# Side-chain substitutions in a minibinder for a winged helix-turn-helix regulator

The target was a winged helix-turn-helix transcriptional regulator from Verrucomicrobiales, and the starting binder was a helical protein of 93 residues. All structures and effects on binding described here came from computation and were not measured in experiments.

Target sequence: MAFAKTEQFDPEIIEMATFASALSHPARITLLKYLLDHPDCRCSELVDTLPLSQPSCSRHLAELRKAGLVEGSQMGNEVRYHLKSERIKRFCDAFHCTLNP

Starting binder: MSEKEKVFEELMAISEELVKRLKEKLEEGASIEEMFLYIYAVIQYGLILHEFEMGKIDSEKAIEELIELLAKIKDKVIEELRERLEEILNRVS

Here is the predicted structure of the unmutated complex.
């Protein structure tokens, strides 16, 4: 019997699970906390300030973009990153998590 | 690799299994109430691990909190993860 195998999931539960997966790695929490205070950063600025290698930073930013928590904007030859802050705040309120007190 | 780095990597491996379990429960069509348990656990696990990485809590404290967190979920896979955490705690205590 497989009638529940592919049933429609509530989009909000999928978004919550995506948010949880994004927060499952401390490097991504570090990136989110930093971007809350320093919008519009380049990956190079993040690497220079945070204990992350360039490949690690790029990988985690890609995961955060895929999760819809971070956006990239083209500025010259570089991408600048900023948070989808309203989305993050809503999820953090729901799960009593504080990324920036 | 330092002792702290070794512990961190072990805790990260368990985090990855916890996320995998969350995804399995989602694919199984678990109830909204059940899904909240796994979502909450993944989020809190990540936050505790972040505090450990930042040096705000030591290995013993972090692992004790993770054990307590996972004890709230009645799931055989999660019990195995908790047992791995207890083994790590015994080594660092």
């Amino acid at each position: 019997m497989a009638f529940a195998k592919t049933e429609q999931f509530d989009p909000e539960i999928i978004e919550m699970a995506t948010f949880a997966s994004a927060l499952s790695h401390p490097a991504r929490i570090t990136l989110l906390k930093y971007l809350l205070d320093h919008p519009d950063c380049r990956c190079s600025e993040l690497v220079d300030t945070l204990p992350l290698s360039q490949p690690s930073c790029s990988r985690h930013l890609a995961e955060l973009r895929k999760a819809g928590l971070v956006e990239g904007s083209q500025m010259g030859n570089e991408v600048r990153y900023h948070l989808k802050s309203e989305r993050i705040k809503r999820f953090c309120d729901a799960f009593h998590c504080t990324l920036n007190p | 690799m330092s002792e702290k780095e070794k512990v961190f990597e072990e805790l990260m491996a368990i985090s990855e299994e916890l996320v995998k379990r969350l995804k399995e429960k989602l694919e199984e069509g678990a109830s909204i109430e059940e899904m909240f348990l796994y979502i909450y656990a993944v989020i809190q696990y990540g936050l505790i691990l972040h505090e450990f990485e930042m040096g705000k809590i030591d290995s013993e404290k972090a692992i004790e909190e993770l054990i307590e967190l996972l004890a709230k979920i009645k799931d055989k896979v999660i019990e195995e993860l908790r047992e791995r955490l207890e083994e790590i705690l015994n080594r660092v205590s």

The binder lay against a largely nonpolar surface with its first two helices. From helix 1, Phe8 and Met12 met the target's Pro26, Ser15 hydrogen-bonded to the backbone of its Ser24, and Leu22 and Leu26 reached its Ala17 and Phe9, respectively. From helix 2, Ile32, Met35, Phe36, Ile39, Val42 and Ile43 covered a patch that included the target's Ile13, Met16, Ala20 and Phe95. Farther along, Leu47 touched the target's Cys97, while Leu49 and His50 sat by its Pro26.

Each candidate carried one substitution and was compared with the template, meaning the best design up to that point.

## 1. Ser15Asn

With Ser15Asn in helix 1, the candidate ranked far lower. Serine had hydrogen-bonded to the backbone of the target's Ser24, whereas the asparagine variant could not be placed reliably on the target. Asparagine can also form hydrogen bonds, but its larger amide may not have fitted so close to the backbone.

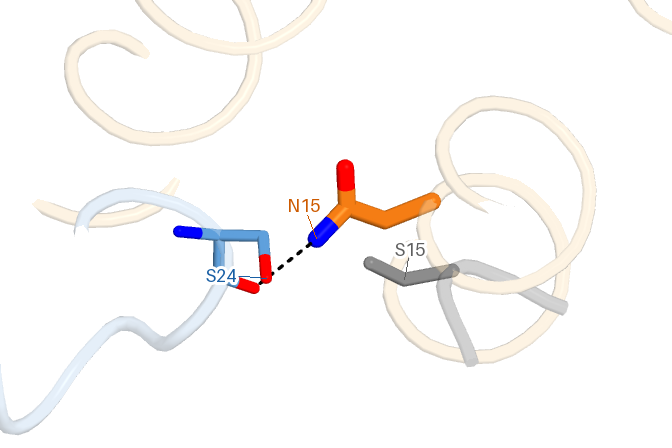
Ser15Asn beside the target's Ser24, with the old side chain in gray, the new one in orange and target residues in blue. Throughout, dashed lines are the polar contacts of just the one model drawn; the description keeps to bonds found in a majority of the models.

## 2. Leu47Ile

Leu47Ile, in helix 2, scored far below the template. Leucine had rested against Cys97 in a target loop, and with isoleucine the binding arrangement became uncertain. The two are equal in size and similarly hydrophobic, so isoleucine's branching nearer the backbone was a plausible cause.

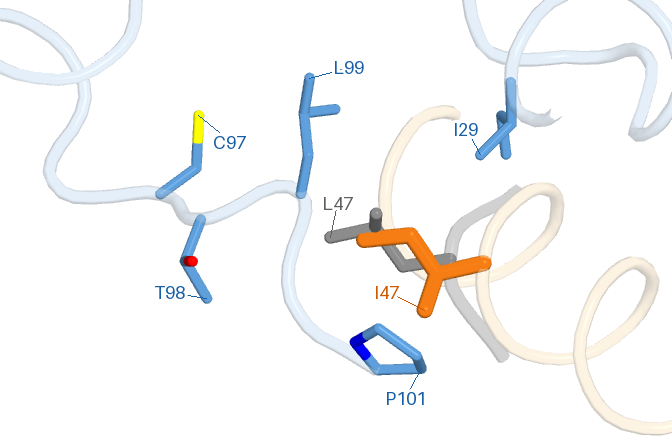
Leu47Ile near the target's Ile29, Cys97, Thr98 and Leu99.

## 3. Glu27Asn

Glu27Asn left the ranking essentially unchanged. This helix 1 glutamate had only grazed the target's Lys5 and Phe9, and asparagine grazed Phe9 alone. The binder's His50 also lost contact with the target's Thr30. A negative charge seemed to matter little at this edge, and the template was retained.

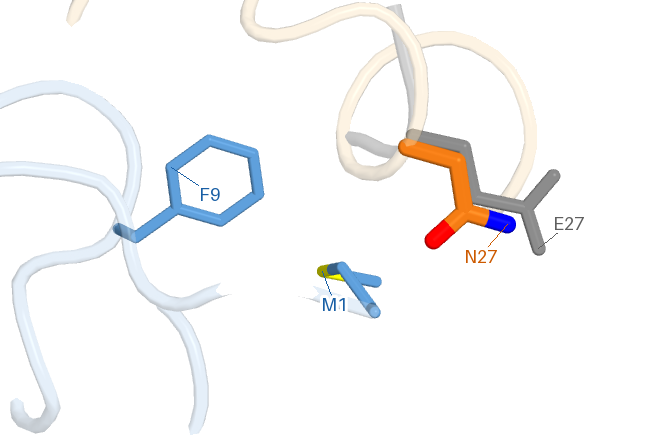
Glu27Asn with the target's Met1 and Phe9.

## 4. Phe36Leu

The modelled interface deteriorated sharply with Phe36Leu. From helix 2, the phenylalanine had spanned the target's Ile13, Met16 and Phe95, but leucine yielded no dependable complex. Although still hydrophobic, it probably could not replace the ring's broad surface against the methionine and aromatic side chains.

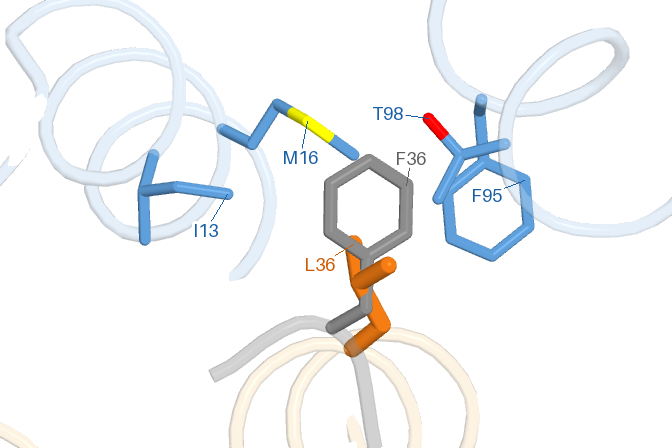
Phe36Leu among the target's Ile13, Met16, Phe95 and Thr98.

## 5. Leu47Trp

Leu47Trp came out far behind in the prediction. Where leucine had met the target's Cys97, the much bulkier tryptophan left the binder without a well-defined placement. Together with the isoleucine result, this suggested that the site depended on leucine's shape as well as its hydrophobicity.

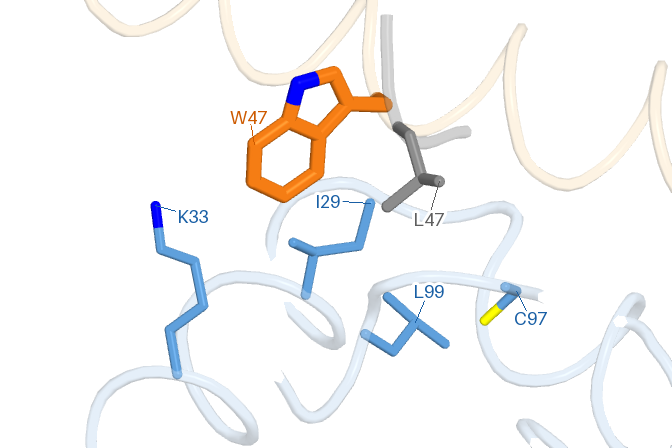
Leu47Trp with the target's Ile29, Lys33, Cys97 and Leu99.

## 6. Leu49Arg

The Leu49Arg candidate underperformed heavily in silico. This helix 2 leucine had lain against the target's Pro26, and no trustworthy arrangement emerged with arginine. A proline ring offers a nonpolar surface, which was probably a poor partner for a long, charged side chain.

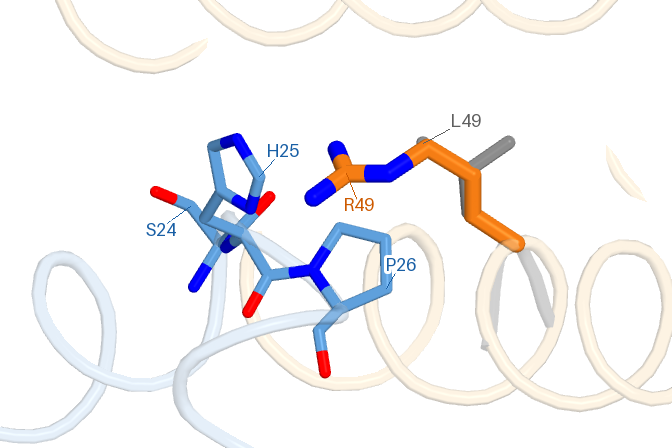
Leu49Arg, laid onto the template's pose, by the target's Ser24, His25 and Pro26.

## 7. Tyr40Arg

Tyr40Arg ranked higher and became the template. Tyrosine, in helix 2, had only brushed the target's Phe95, whereas arginine hydrogen-bonded to that residue's backbone. Meanwhile, the binder's Ile39 gained contact with the target's Ile13, and the binder's Ile32 lost it.

Phe95 lies where a target helix gives way to a loop. Such helix ends often expose carbonyl oxygens, which may have suited a flexible, positive side chain.

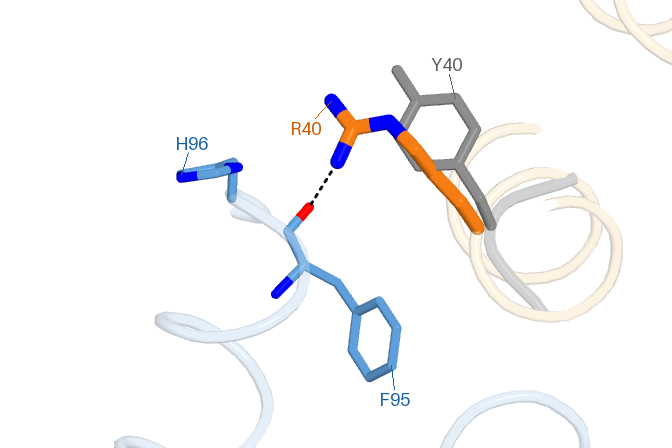
Tyr40Arg next to the target's Phe95 and His96.

## 8. Ser15Asn

Applied to the template carrying Arg40, Ser15Asn again scored far lower. Serine's hydrogen bond to the backbone of the target's Ser24 once more gave way to an uncertain complex. The repeat supported the inference that this helix 1 site needed a compact side chain.

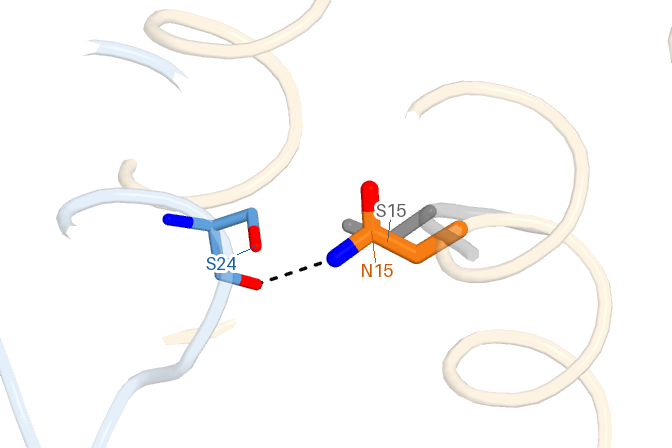
Ser15Asn and the target's Ser24.

## 9. Ile39Tyr

Ile39Tyr fell far below the template in the ranking. Isoleucine had pointed from helix 2 toward the target's Ile13, Met16, Ala17 and Phe95, while tyrosine gave no credible placement. Its long ring and polar hydroxyl were probably hard to accommodate in this nonpolar space.

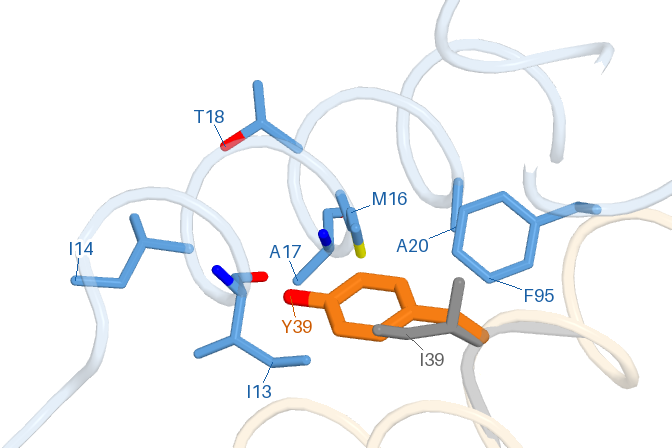
Ile39Tyr, overlaid on the template's pose, among the target's Ile13, Met16, Ala17, Ala20 and Phe95.

## 10. Ile39Ala

The modelled interface improved with Ile39Ala, which was carried forward. Alanine kept the contact with the target's Phe95 but gave up those with Ile13, Met16 and Ala17.

Its neighbors adjusted. The binder's Ile32 regained the target's Ile13, Val42 reached the target's Ser24, and Phe36 exchanged the target's Ile13 for Ala94. Removing bulk may have let helix 2 settle more comfortably, even though position 39 itself touched less.

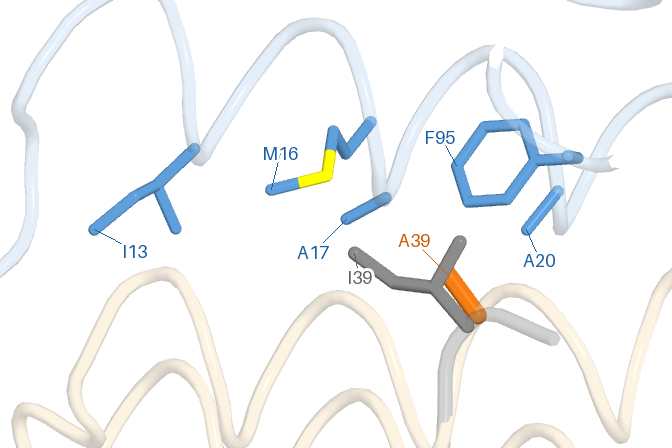
Ile39Ala with the target's Ile13, Met16, Ala17, Ala20 and Phe95.

## 11. Ile32Lys

Ile32Lys outperformed the template in silico and replaced it. This helix 2 isoleucine had been touching the target's Glu12, Ile13 and Met16. Lysine lost Met16, kept the other two and formed a salt bridge with Glu12. It appeared to suit a mixed surface, offering a hydrocarbon stem for packing and a positive tip for the acid.

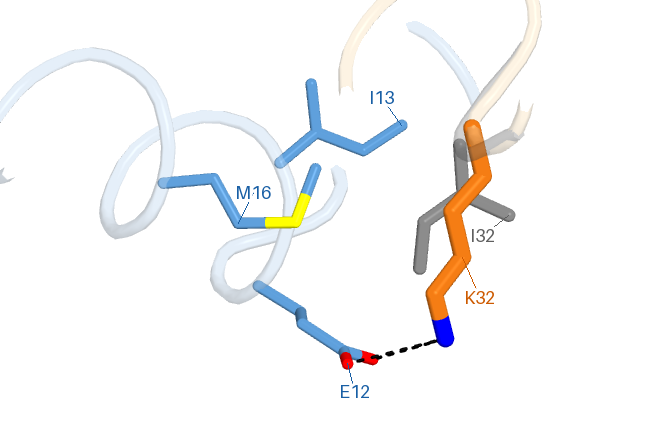
Ile32Lys beside the target's Glu12, Ile13 and Met16.

## 12. Glu53Gln

Glu53Gln scored about level with the template and was not adopted. The helix 2 glutamate had skimmed the target's Pro26 and Thr30, while glutamine settled against Pro26. Removing the charge and firming up this peripheral contact brought no evident predicted benefit.

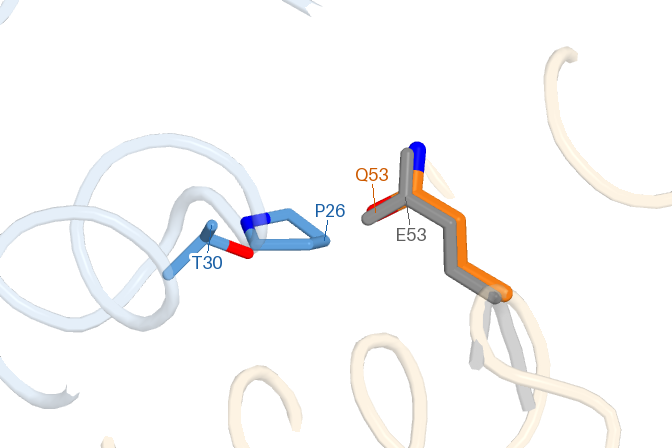
Glu53Gln near the target's Pro26 and Thr30.

## 13. Arg40Lys

The prediction barely distinguished Arg40Lys from the template, so arginine stayed. Both side chains leaned on the target's Phe95, but lysine lacked the backbone hydrogen bond. That bond alone was therefore unlikely to explain the earlier gain over tyrosine. The shared positive charge and flexibility, or simply the removal of the ring, fitted both results.

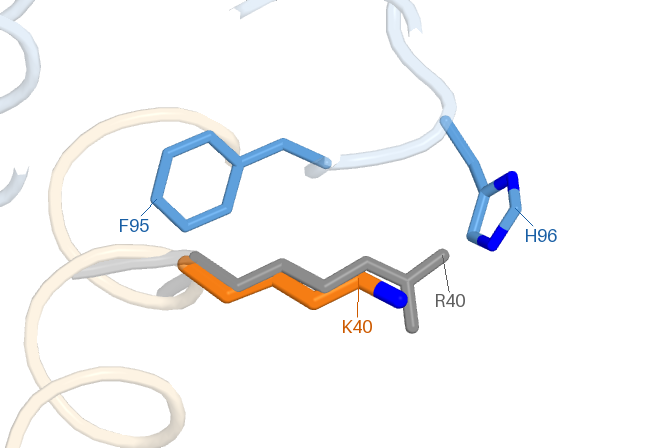
Arg40Lys by the target's Phe95 and His96.

## 14. Ala39Phe

Ala39Phe came out behind in the prediction. Alanine had touched only the target's Phe95, whereas phenylalanine also reached Ile13, Met16, Ala17 and Ala20. However, the binder's Lys32, Met35 and Arg40 lost their packing against the target's Glu12, Ile13 and Phe95, respectively. The ring may have acted as a wedge, consistent with the results for tyrosine and alanine here.

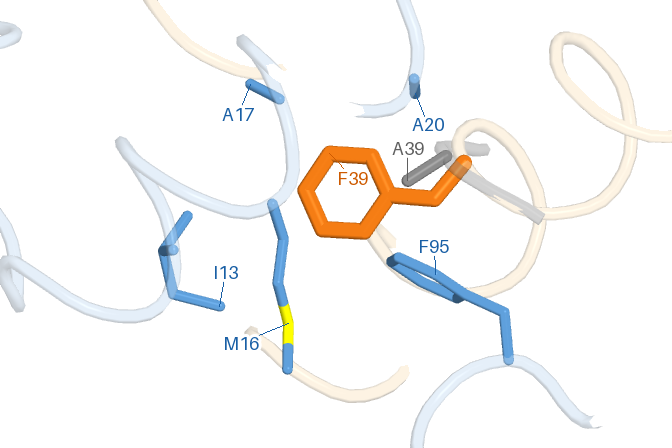
Ala39Phe among the target's Ile13, Met16, Ala17, Ala20 and Phe95.

## 15. Met12Leu

With Met12Leu in helix 1, the ranking held steady and the template stood. Methionine had touched the target's His25 and Pro26, and leucine kept only His25. The lost contact may have mattered little because the binder's Phe8, Leu49 and His50 also covered that proline.

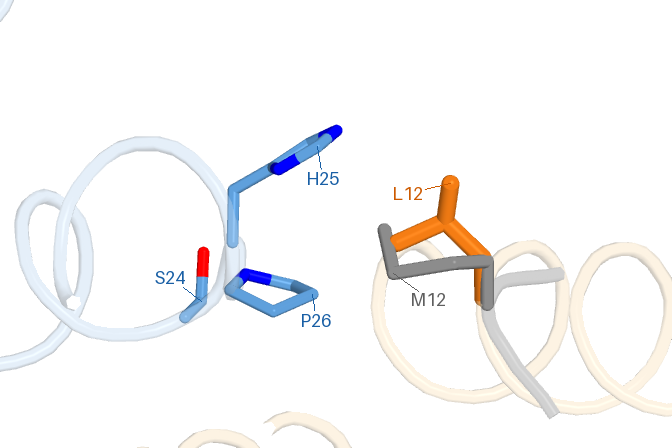
Met12Leu alongside the target's Ser24, His25 and Pro26.

## 16. Leu22Tyr

Leu22Tyr ranked far lower and was discarded. The helix 1 leucine had rested on the target's Ala17, and tyrosine kept that contact while adding a hydrogen bond to the same residue's backbone. These contacts did not explain the drop, although fitting a larger, more polar group may have carried a cost.

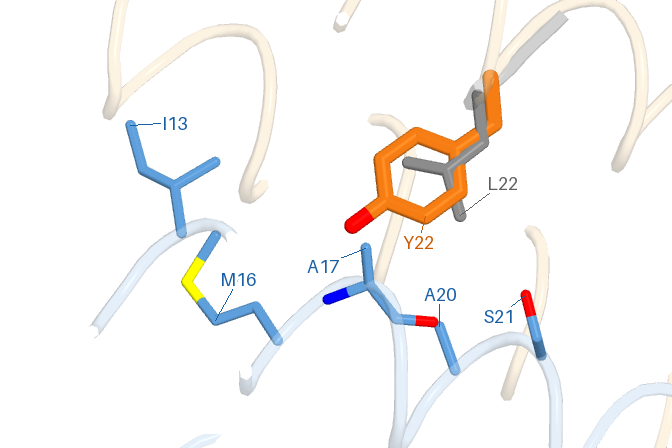
Leu22Tyr with the target's Ile13, Met16, Ala17, Ala20 and Ser21.

## The resulting design

The best design combined Tyr40Arg, Ile39Ala and Ile32Lys, all in helix 2. It ranked far higher than the starting binder, and its interface was predicted with confidence.

Final binder: MSEKEKVFEELMAISEELVKRLKEKLEEGASKEEMFLYARAVIQYGLILHEFEMGKIDSEKAIEELIELLAKIKDKVIEELRERLEEILNRVS

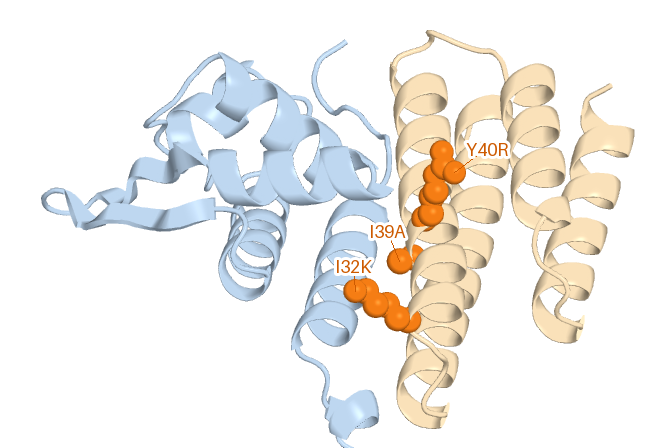
The whole final complex, with the target in pale blue, the binder in pale orange and the side chains that differ from the start as orange spheres.

## What the predictions favored for this target

The predictions favored a closely fitted hydrophobic core along helix 2. Binder position 36 preferred an aromatic ring against the target's Met16 and Phe95, while position 39 did best with a small alanine. Leucine was preferred at binder positions 22, 47 and 49, which ended up against the target's Ala17, Ile29 and Pro26, respectively. The binder's Ile43 and His50 also made broad contacts, though neither was varied.

Among polar residues, the predictions favored a compact serine at binder position 15, facing the backbone of the target's Ser24. They also favored lysine at 32, paired with the target's Glu12, and arginine or lysine at 40, beside its Phe95. Binder positions 12, 27 and 53 tolerated the modest changes tried.

The substitutions to avoid, by these predictions, were large rings at 22, 39 and 47, isoleucine at 47, leucine at 36, asparagine at 15 and arginine at 49. An extra contact or hydrogen bond was no guarantee of better predicted binding, and fit with neighboring residues appeared to matter more.